Designing a minibinder for a Klebsiella Fur family regulator

The starting design is a helical minibinder of 70 residues that rests its first two helices, and the loop after them, against a Fur family transcriptional regulator from Klebsiella pneumoniae. All structures and outcomes here are computed, and none has been tested at the bench.

Target sequence: MTPLRERVYNFVSHAKEKGISAYQILELMKKYNPNAKPATVYRSLDYLQQAGIIVKIECCSKFIKKNNLSSDVVTIFLICSNCGTIIQHTDHLIHTYIEKKAIDYGCAVQKKDIEVKVICPDCRGKG

Starting binder sequence: DDIDEIIEDFRDILELIEDAMESGDPDAAKRVIEEIAEDDDTSDEVKAIIRELIENNGNIEAVLRLFARS

Predicted structure:
């Protein structure tokens, strides 16, 4: 991984459960390199997504680091509709079930990241 | 091929502009559009669209209309 891709990855990793947008990454890159350009950012994000180490959360266009990269689990992202906090749950049993159902239909699983909208504990209990 | 790269760049750029619009800074989208126009690593086709947008007041709706015409 190149130094620029590693820097973008570190920004995503440090955003933790809130995630980070491509615009926020561009602004952070400018602090390290005032000549940072938009193409550097979105091409780095494309690379990291293709490598499977970050995920774009489609419902909010935020990027988040995957906590578990094992091929024998599924990652379930629980995304708070109110505050945007993202909880990652990985599960071997659900992975096994998905693989079994795919085989039953003659399919091969390519990607198994799951987005589920929720109301997080803070938003449920702090009203 | 080159067309696939242009489409990918355009999608990424629209997302970047949308992110800037949602940032809470009313000038962020304009700055991003201007930065894309000056970025040597952005395709000439996409820059031509962004340059027209700058001339037409940096409106995201105008950018979408221009791209939809191509």
């Amino acid at each position: 991984m190149t130094p620029l891709r590693e820097r973008v990855y570190n920004f995503v990793s440090h955003a933790k459960e809130k995630g980070i947008s491509a615009y926020q990454i561009l602004e952070l890159m400018k602090k390290y390199n005032p000549n940072a350009k938009p193409a550097t950012v979105y091409r780095s994000l494309d690379y990291l997504q293709q490598a499977g180490i970050i995920v774009k959360i489609e419902c909010c266009s935020k990027f988040i680091k995957k906590n578990n990269l094992s091929s024998d689990v599924v990652t379930i992202f629980l995304i708070c509709s109110n505050c945007g906090t993202i909880i990652q749950h990985t599960d071997h049993l659900i992975h096994t079930y998905i693989e079994k159902k795919a085989i039953d239909y003659g399919c091969a699983v390519q990607k198994k990241d799951i987005e589920v909208k929720v109301i997080c504990p803070d938003c449920r209990g702090k009203g | 091929d080159d067309i696939d790269e242009i489409i990918e760049d355009f999608r990424d750029i629209l997302e970047l502009i949308e992110d800037a619009m949602e940032s809470g800074d009313p000038d962020a989208a304009k700055r991003v559009i201007e930065e894309i126009a000056e970025d040597d690593d952005t395709s000439d086709e996409v820059k031509a669209i962004i340059r027209e947008l700058i001339e037409n007041n940096g409106n995201i709706e105008a950018v979408l209309r221009l791209f939809a015409r191509s």

The binder's L16, A20, S23, A28, R31 and V32 gather around target Y23, while its L16, E35, I36 and D39 meet target P38. Binder D9, D12 and I13 lie against target Y42. Salt bridges link binder D9, E15 and E35 to target R43, K56 and K30, respectively. Each variant below is built from the best design so far, the incumbent, and compared with it.

Is L16->I an upgrade? No, a predicted downgrade. The leucine sits in the first helix and touches target A22, Y23 and P38, whereas with isoleucine the binder cannot be placed reliably. Branching closer to the backbone may fit this spot poorly, even though the two side chains are the same size.

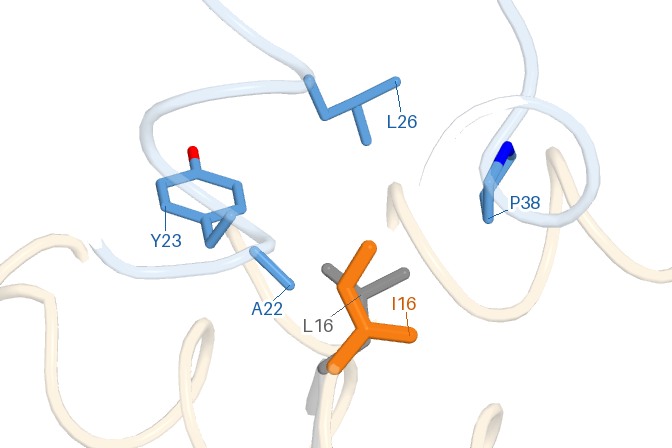
L16->I near target A22, Y23, L26 and P38, with the old side chain gray, the new one orange and target residues blue. Each close-up shows one of several predicted models, with close polar atoms joined by dashes; the description keeps to bonds found in a majority of the models.

After I36->L, how well does this binder bind? Probably far less well than before. This second-helix isoleucine rests on target P38, and the variant has no dependable docked position. The exact shape of the hydrophobic side chain seems to matter here too.

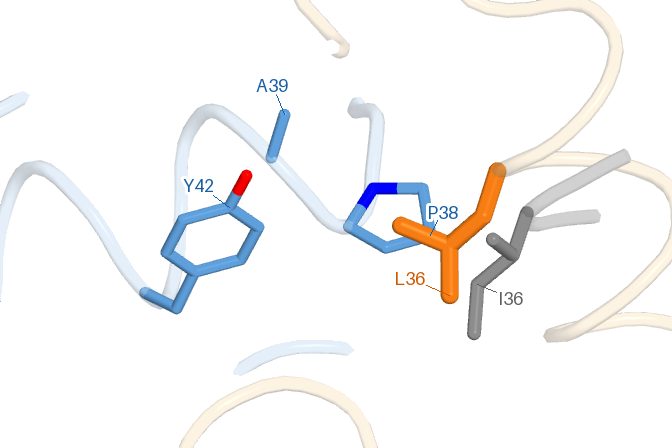
I36->L beside target P38, A39 and Y42.

Would I regret ordering A20->M with D39->N? Probably, as predicted binding gets much worse. Binder A20 touches target Y23, while D39 in the loop lies against target K37 and P38 and hydrogen-bonds to the backbone of target A39. The variant's placement is uncertain. Crowding by methionine or the loss of the loop's charge could be responsible.

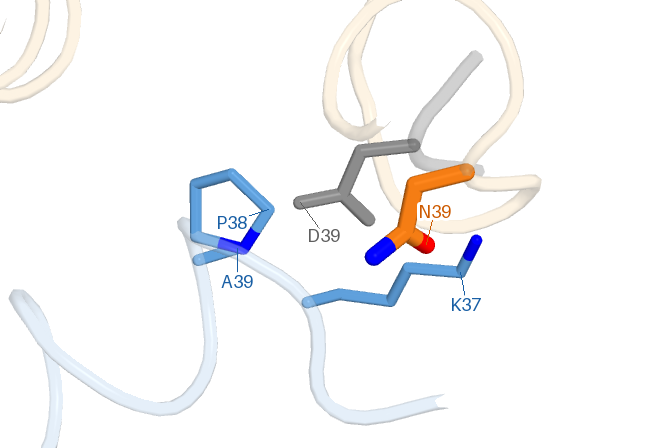
D39->N near target K37, P38 and A39, with the variant overlaid on the earlier pose.

Is the combination of D19->G, A20->V, E35->Q and T42->Y an upgrade? No, a large predicted downgrade, with no clear binding arrangement. Glycine removes the side chain that meets target S21 and A22, and glutamine cannot keep the salt bridge to target K30. Valine adds bulk beside target Y23, as does tyrosine at a loop position that only grazed the target. Any of these could contribute.

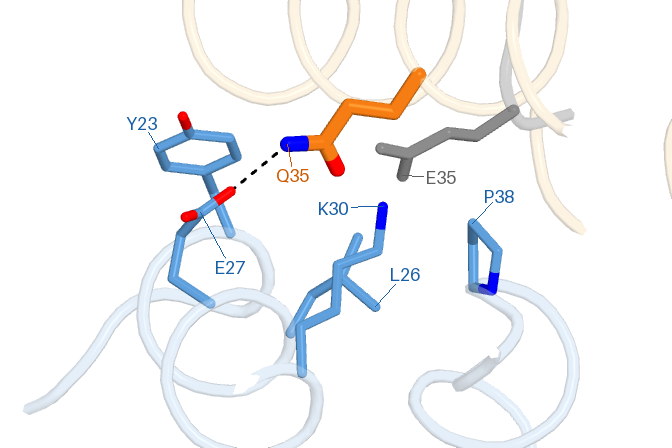
E35->Q near target Y23, L26, E27, K30 and P38.

After D9->E and I13->Y, how well does the binder bind? Probably better than before, and this variant becomes the incumbent. In the first helix, isoleucine touched only target Y42, while tyrosine reaches target P38 as well. Binder D12 gains a backbone hydrogen bond with target Y42, and binder L16 now touches that ring. Position 9 loses its contacts with target Y42 and R43, so the broad aromatic side chain is the likelier source of the gain, though neither replacement is tested alone.

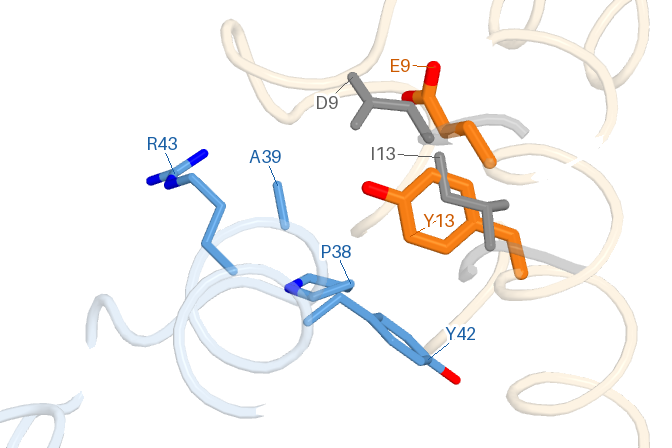
I13->Y and D9->E with target P38, A39, Y42 and R43.

Is S23->K with R31->Y an order I'd regret? Probably, since binding is expected to fall sharply. Binder S23 touches target Y23, and binder R31 hydrogen-bonds to that tyrosine while pairing with target E27. The variant finds no convincing fit. A tyrosine cannot replace that salt bridge, and the lysine may crowd the target's ring.

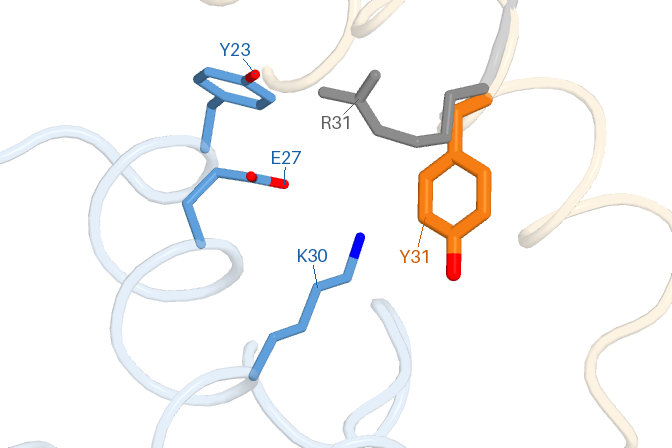
R31->Y near target Y23, E27 and K30, with the variant overlaid on the earlier pose.

Is D19->Q an upgrade? Yes, a predicted upgrade, and it is carried forward. In the incumbent, this first-helix aspartate simply leans on target Y23. Glutamine keeps that contact, touches target S21 and hydrogen-bonds to the backbone of target Y23 and S61. Its extra length and its ability to donate hydrogen bonds plausibly outweigh the loss of the bond from binder D39 to target A39.

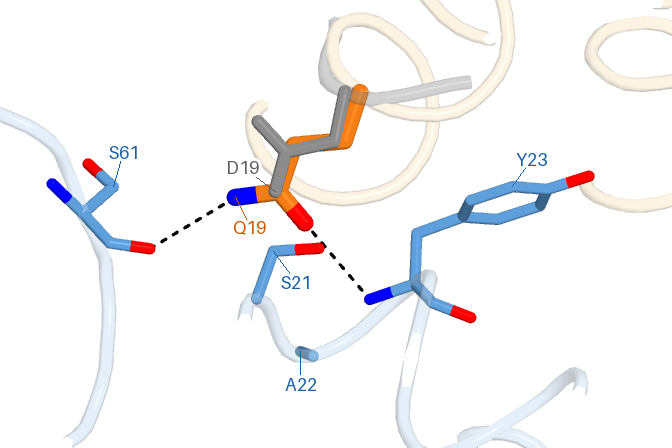
D19->Q among target S21, A22, Y23 and S61.

After Q19->M, A20->D, S23->Q and A28->F, how well does the binder bind? Probably much less well, and its position on the target becomes unclear. All four original residues touch target Y23. Methionine gives up the glutamine's hydrogen bonds, and the other replacements bring charge or bulk to what looks like a snug enclosure.

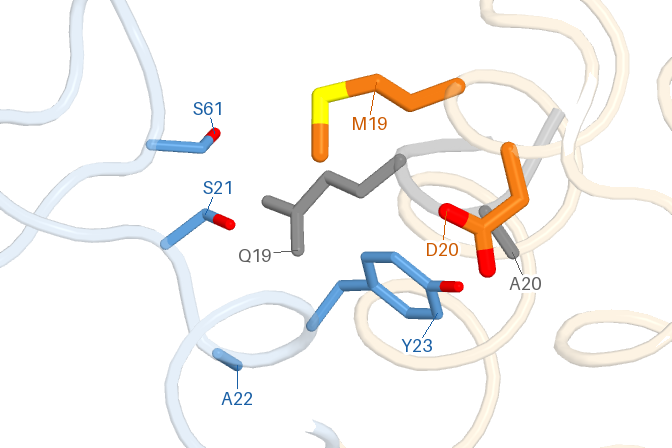
Q19->M and A20->D near target S21, A22, Y23 and S61, with the variant overlaid on the earlier pose.

Would I regret ordering E5->R, D12->G, E18->L and I36->L together? Probably, because computed binding is far worse. Positions 5 and 18 make no lasting target contact before or after. Glycine at 12 loses the hydrogen bond and most of the contact with target Y42. Leucine at 36 touches target A39 as well as P38, while binder Y13 slips off P38 and binder L16 leaves Y42. I36->L was harmful alone in the starting design, but the glycine may share the blame.

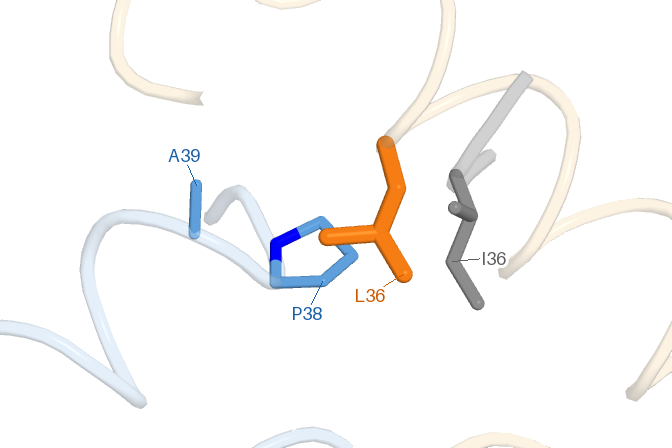
I36->L beside target P38 and A39.

Is D41->E an upgrade? No, more of a sidegrade in the prediction, so the incumbent stays. Either acid at this loop position forms a salt bridge with target R43, and the extra length seems to add little.

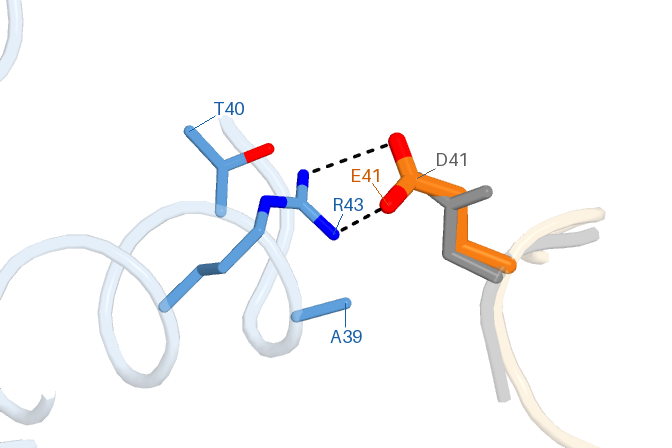
D41->E near target A39, T40 and R43.

After D2->R, E8->H, D41->E and T42->V, how well does the binder bind? Probably better than before, and all four replacements enter the incumbent. Positions 2 and 8 in the first helix have no consistent target partner, and binder E41 keeps the bridge to target R43. The valine brushes target A39, while binder D39 regains its contact with target P38 and its bond to the A39 backbone. A better-seated loop may explain the gain, as may the reduced negative charge. D41->E alone made little difference, and the others are not separated.

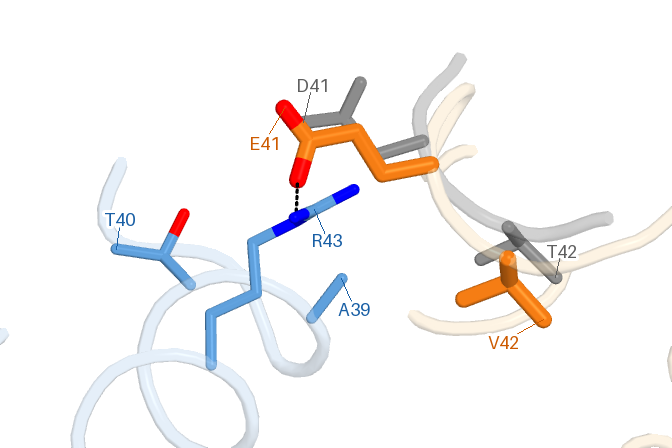
D41->E and T42->V near target A39, T40 and R43.

Is D12->G with I54->N something I'd regret ordering? Probably, as modelled binding drops steeply. Glycine again gives up the hydrogen bond and nearly all contact with target Y42, and binder L16 again loses that ring. Position 54, in the third helix, has no regular contact with the target, but a polar residue there might unsettle the binder's fold, as might a flexible glycine in the first helix.

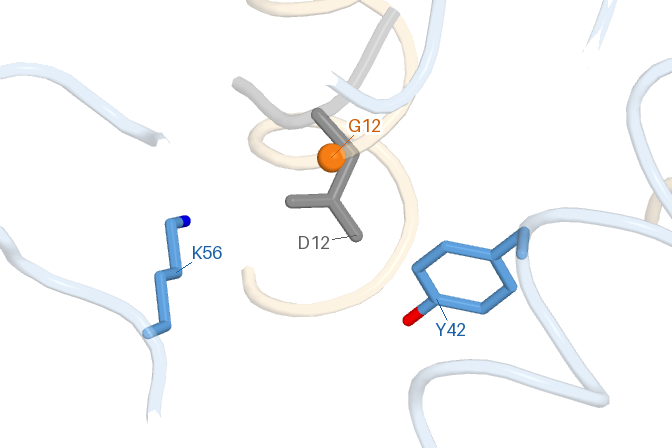
D12->G with target Y42 and K56.

Is L16->M an upgrade? No, a predicted downgrade. Methionine keeps leucine's contacts with target A22, Y23, P38 and Y42 and adds target L26, but binder R31 loses its hydrogen bond to Y23. The longer, more flexible chain may disturb its neighbours, so wider contact need not mean a better fit.

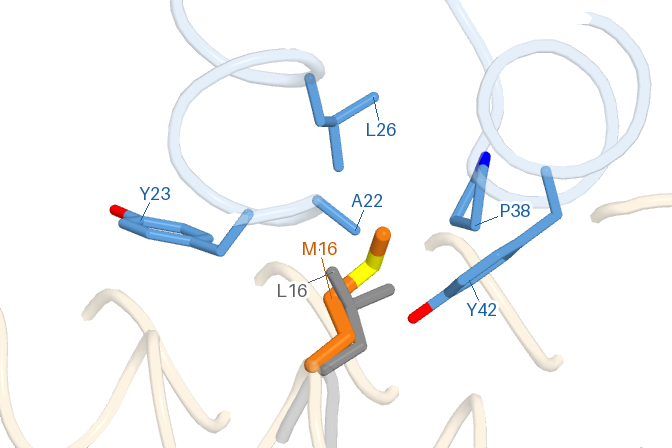
L16->M among target A22, Y23, L26, P38 and Y42.

After Y13->F and E35->L, how well does the binder bind? Probably less well than before. Phenylalanine still covers target P38 and Y42 and also touches target A39. Leucine stays against P38 but forfeits the salt bridge to target K30, and binder R31 lets go of target Y23 and E27. These polar losses along the second helix are a plausible cause, although the missing hydroxyl at position 13 could matter too.

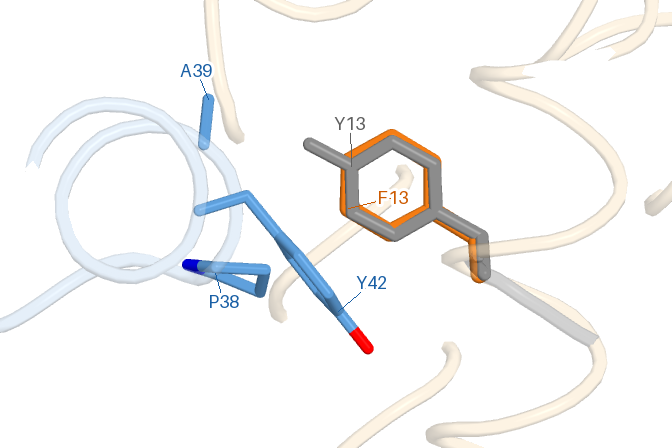
Y13->F beside target P38, A39 and Y42.

Would I regret ordering I36->L with D39->E? Probably, for predicted binding is much weaker. Leucine still touches target P38. Glutamate keeps the contact with target K37 and the bond to the A39 backbone, but rests on A39 in place of P38. Binder R31 again loses target Y23 and E27. Every variant with leucine at 36 has fared badly, which points to that replacement without clearing the glutamate.

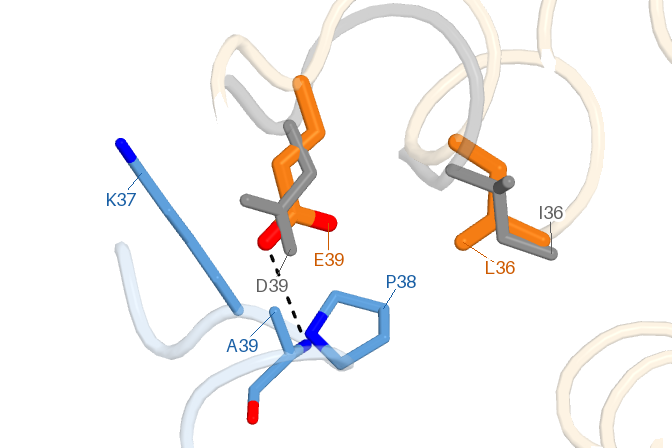
D39->E and I36->L near target K37, P38 and A39.

Is D12->E an upgrade? No, a predicted sidegrade, and the incumbent keeps its aspartate. Glutamate preserves the backbone hydrogen bond and the contact with target Y42, but brings its charge near the similarly negative target D46.

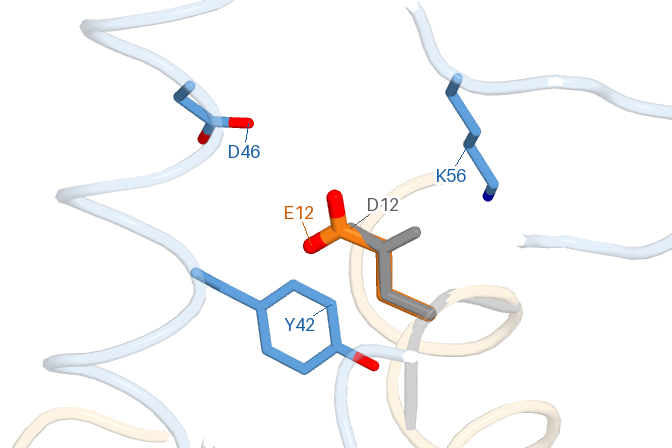
D12->E with target Y42, D46 and K56.

The best design overall carries D2->R, E8->H, D9->E, I13->Y, D19->Q, D41->E and T42->V. It is predicted to bind far better than the start, and its interface is modelled with confidence.

Final binder sequence: DRIDEIIHEFRDYLELIEQAMESGDPDAAKRVIEEIAEDDEVSDEVKAIIRELIENNGNIEAVLRLFARS

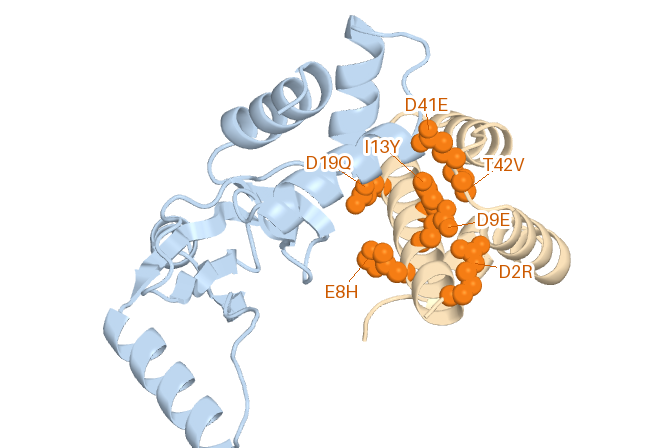
The final complex, with the target pale blue, the binder pale orange and side chains that differ from the start as orange spheres.

The predictions favor a binder that fits closely around target Y23, P38 and Y42. At the centre, they prefer leucine at binder position 16, isoleucine at 36 and an aromatic ring at 13, where tyrosine spans target P38 and Y42. Position 12 accepts either aspartate or glutamate against target Y42. Glutamine at 19 reaches the target's backbone, while small residues at 20, 23 and 28, with valine at 32, make room for target Y23.

Around this centre, the favored design pairs binder E15, R31, E35 and E41 with target K56, E27, K30 and R43, respectively, and sets binder D39 against the backbone of target A39. The clearest things to avoid are isoleucine or methionine at 16 and leucine at 36. On the less direct evidence of combined replacements, the predictions also discourage glycine at 12, bulk or charge crowding target Y23, and removing the charges at 31, 35 or 39.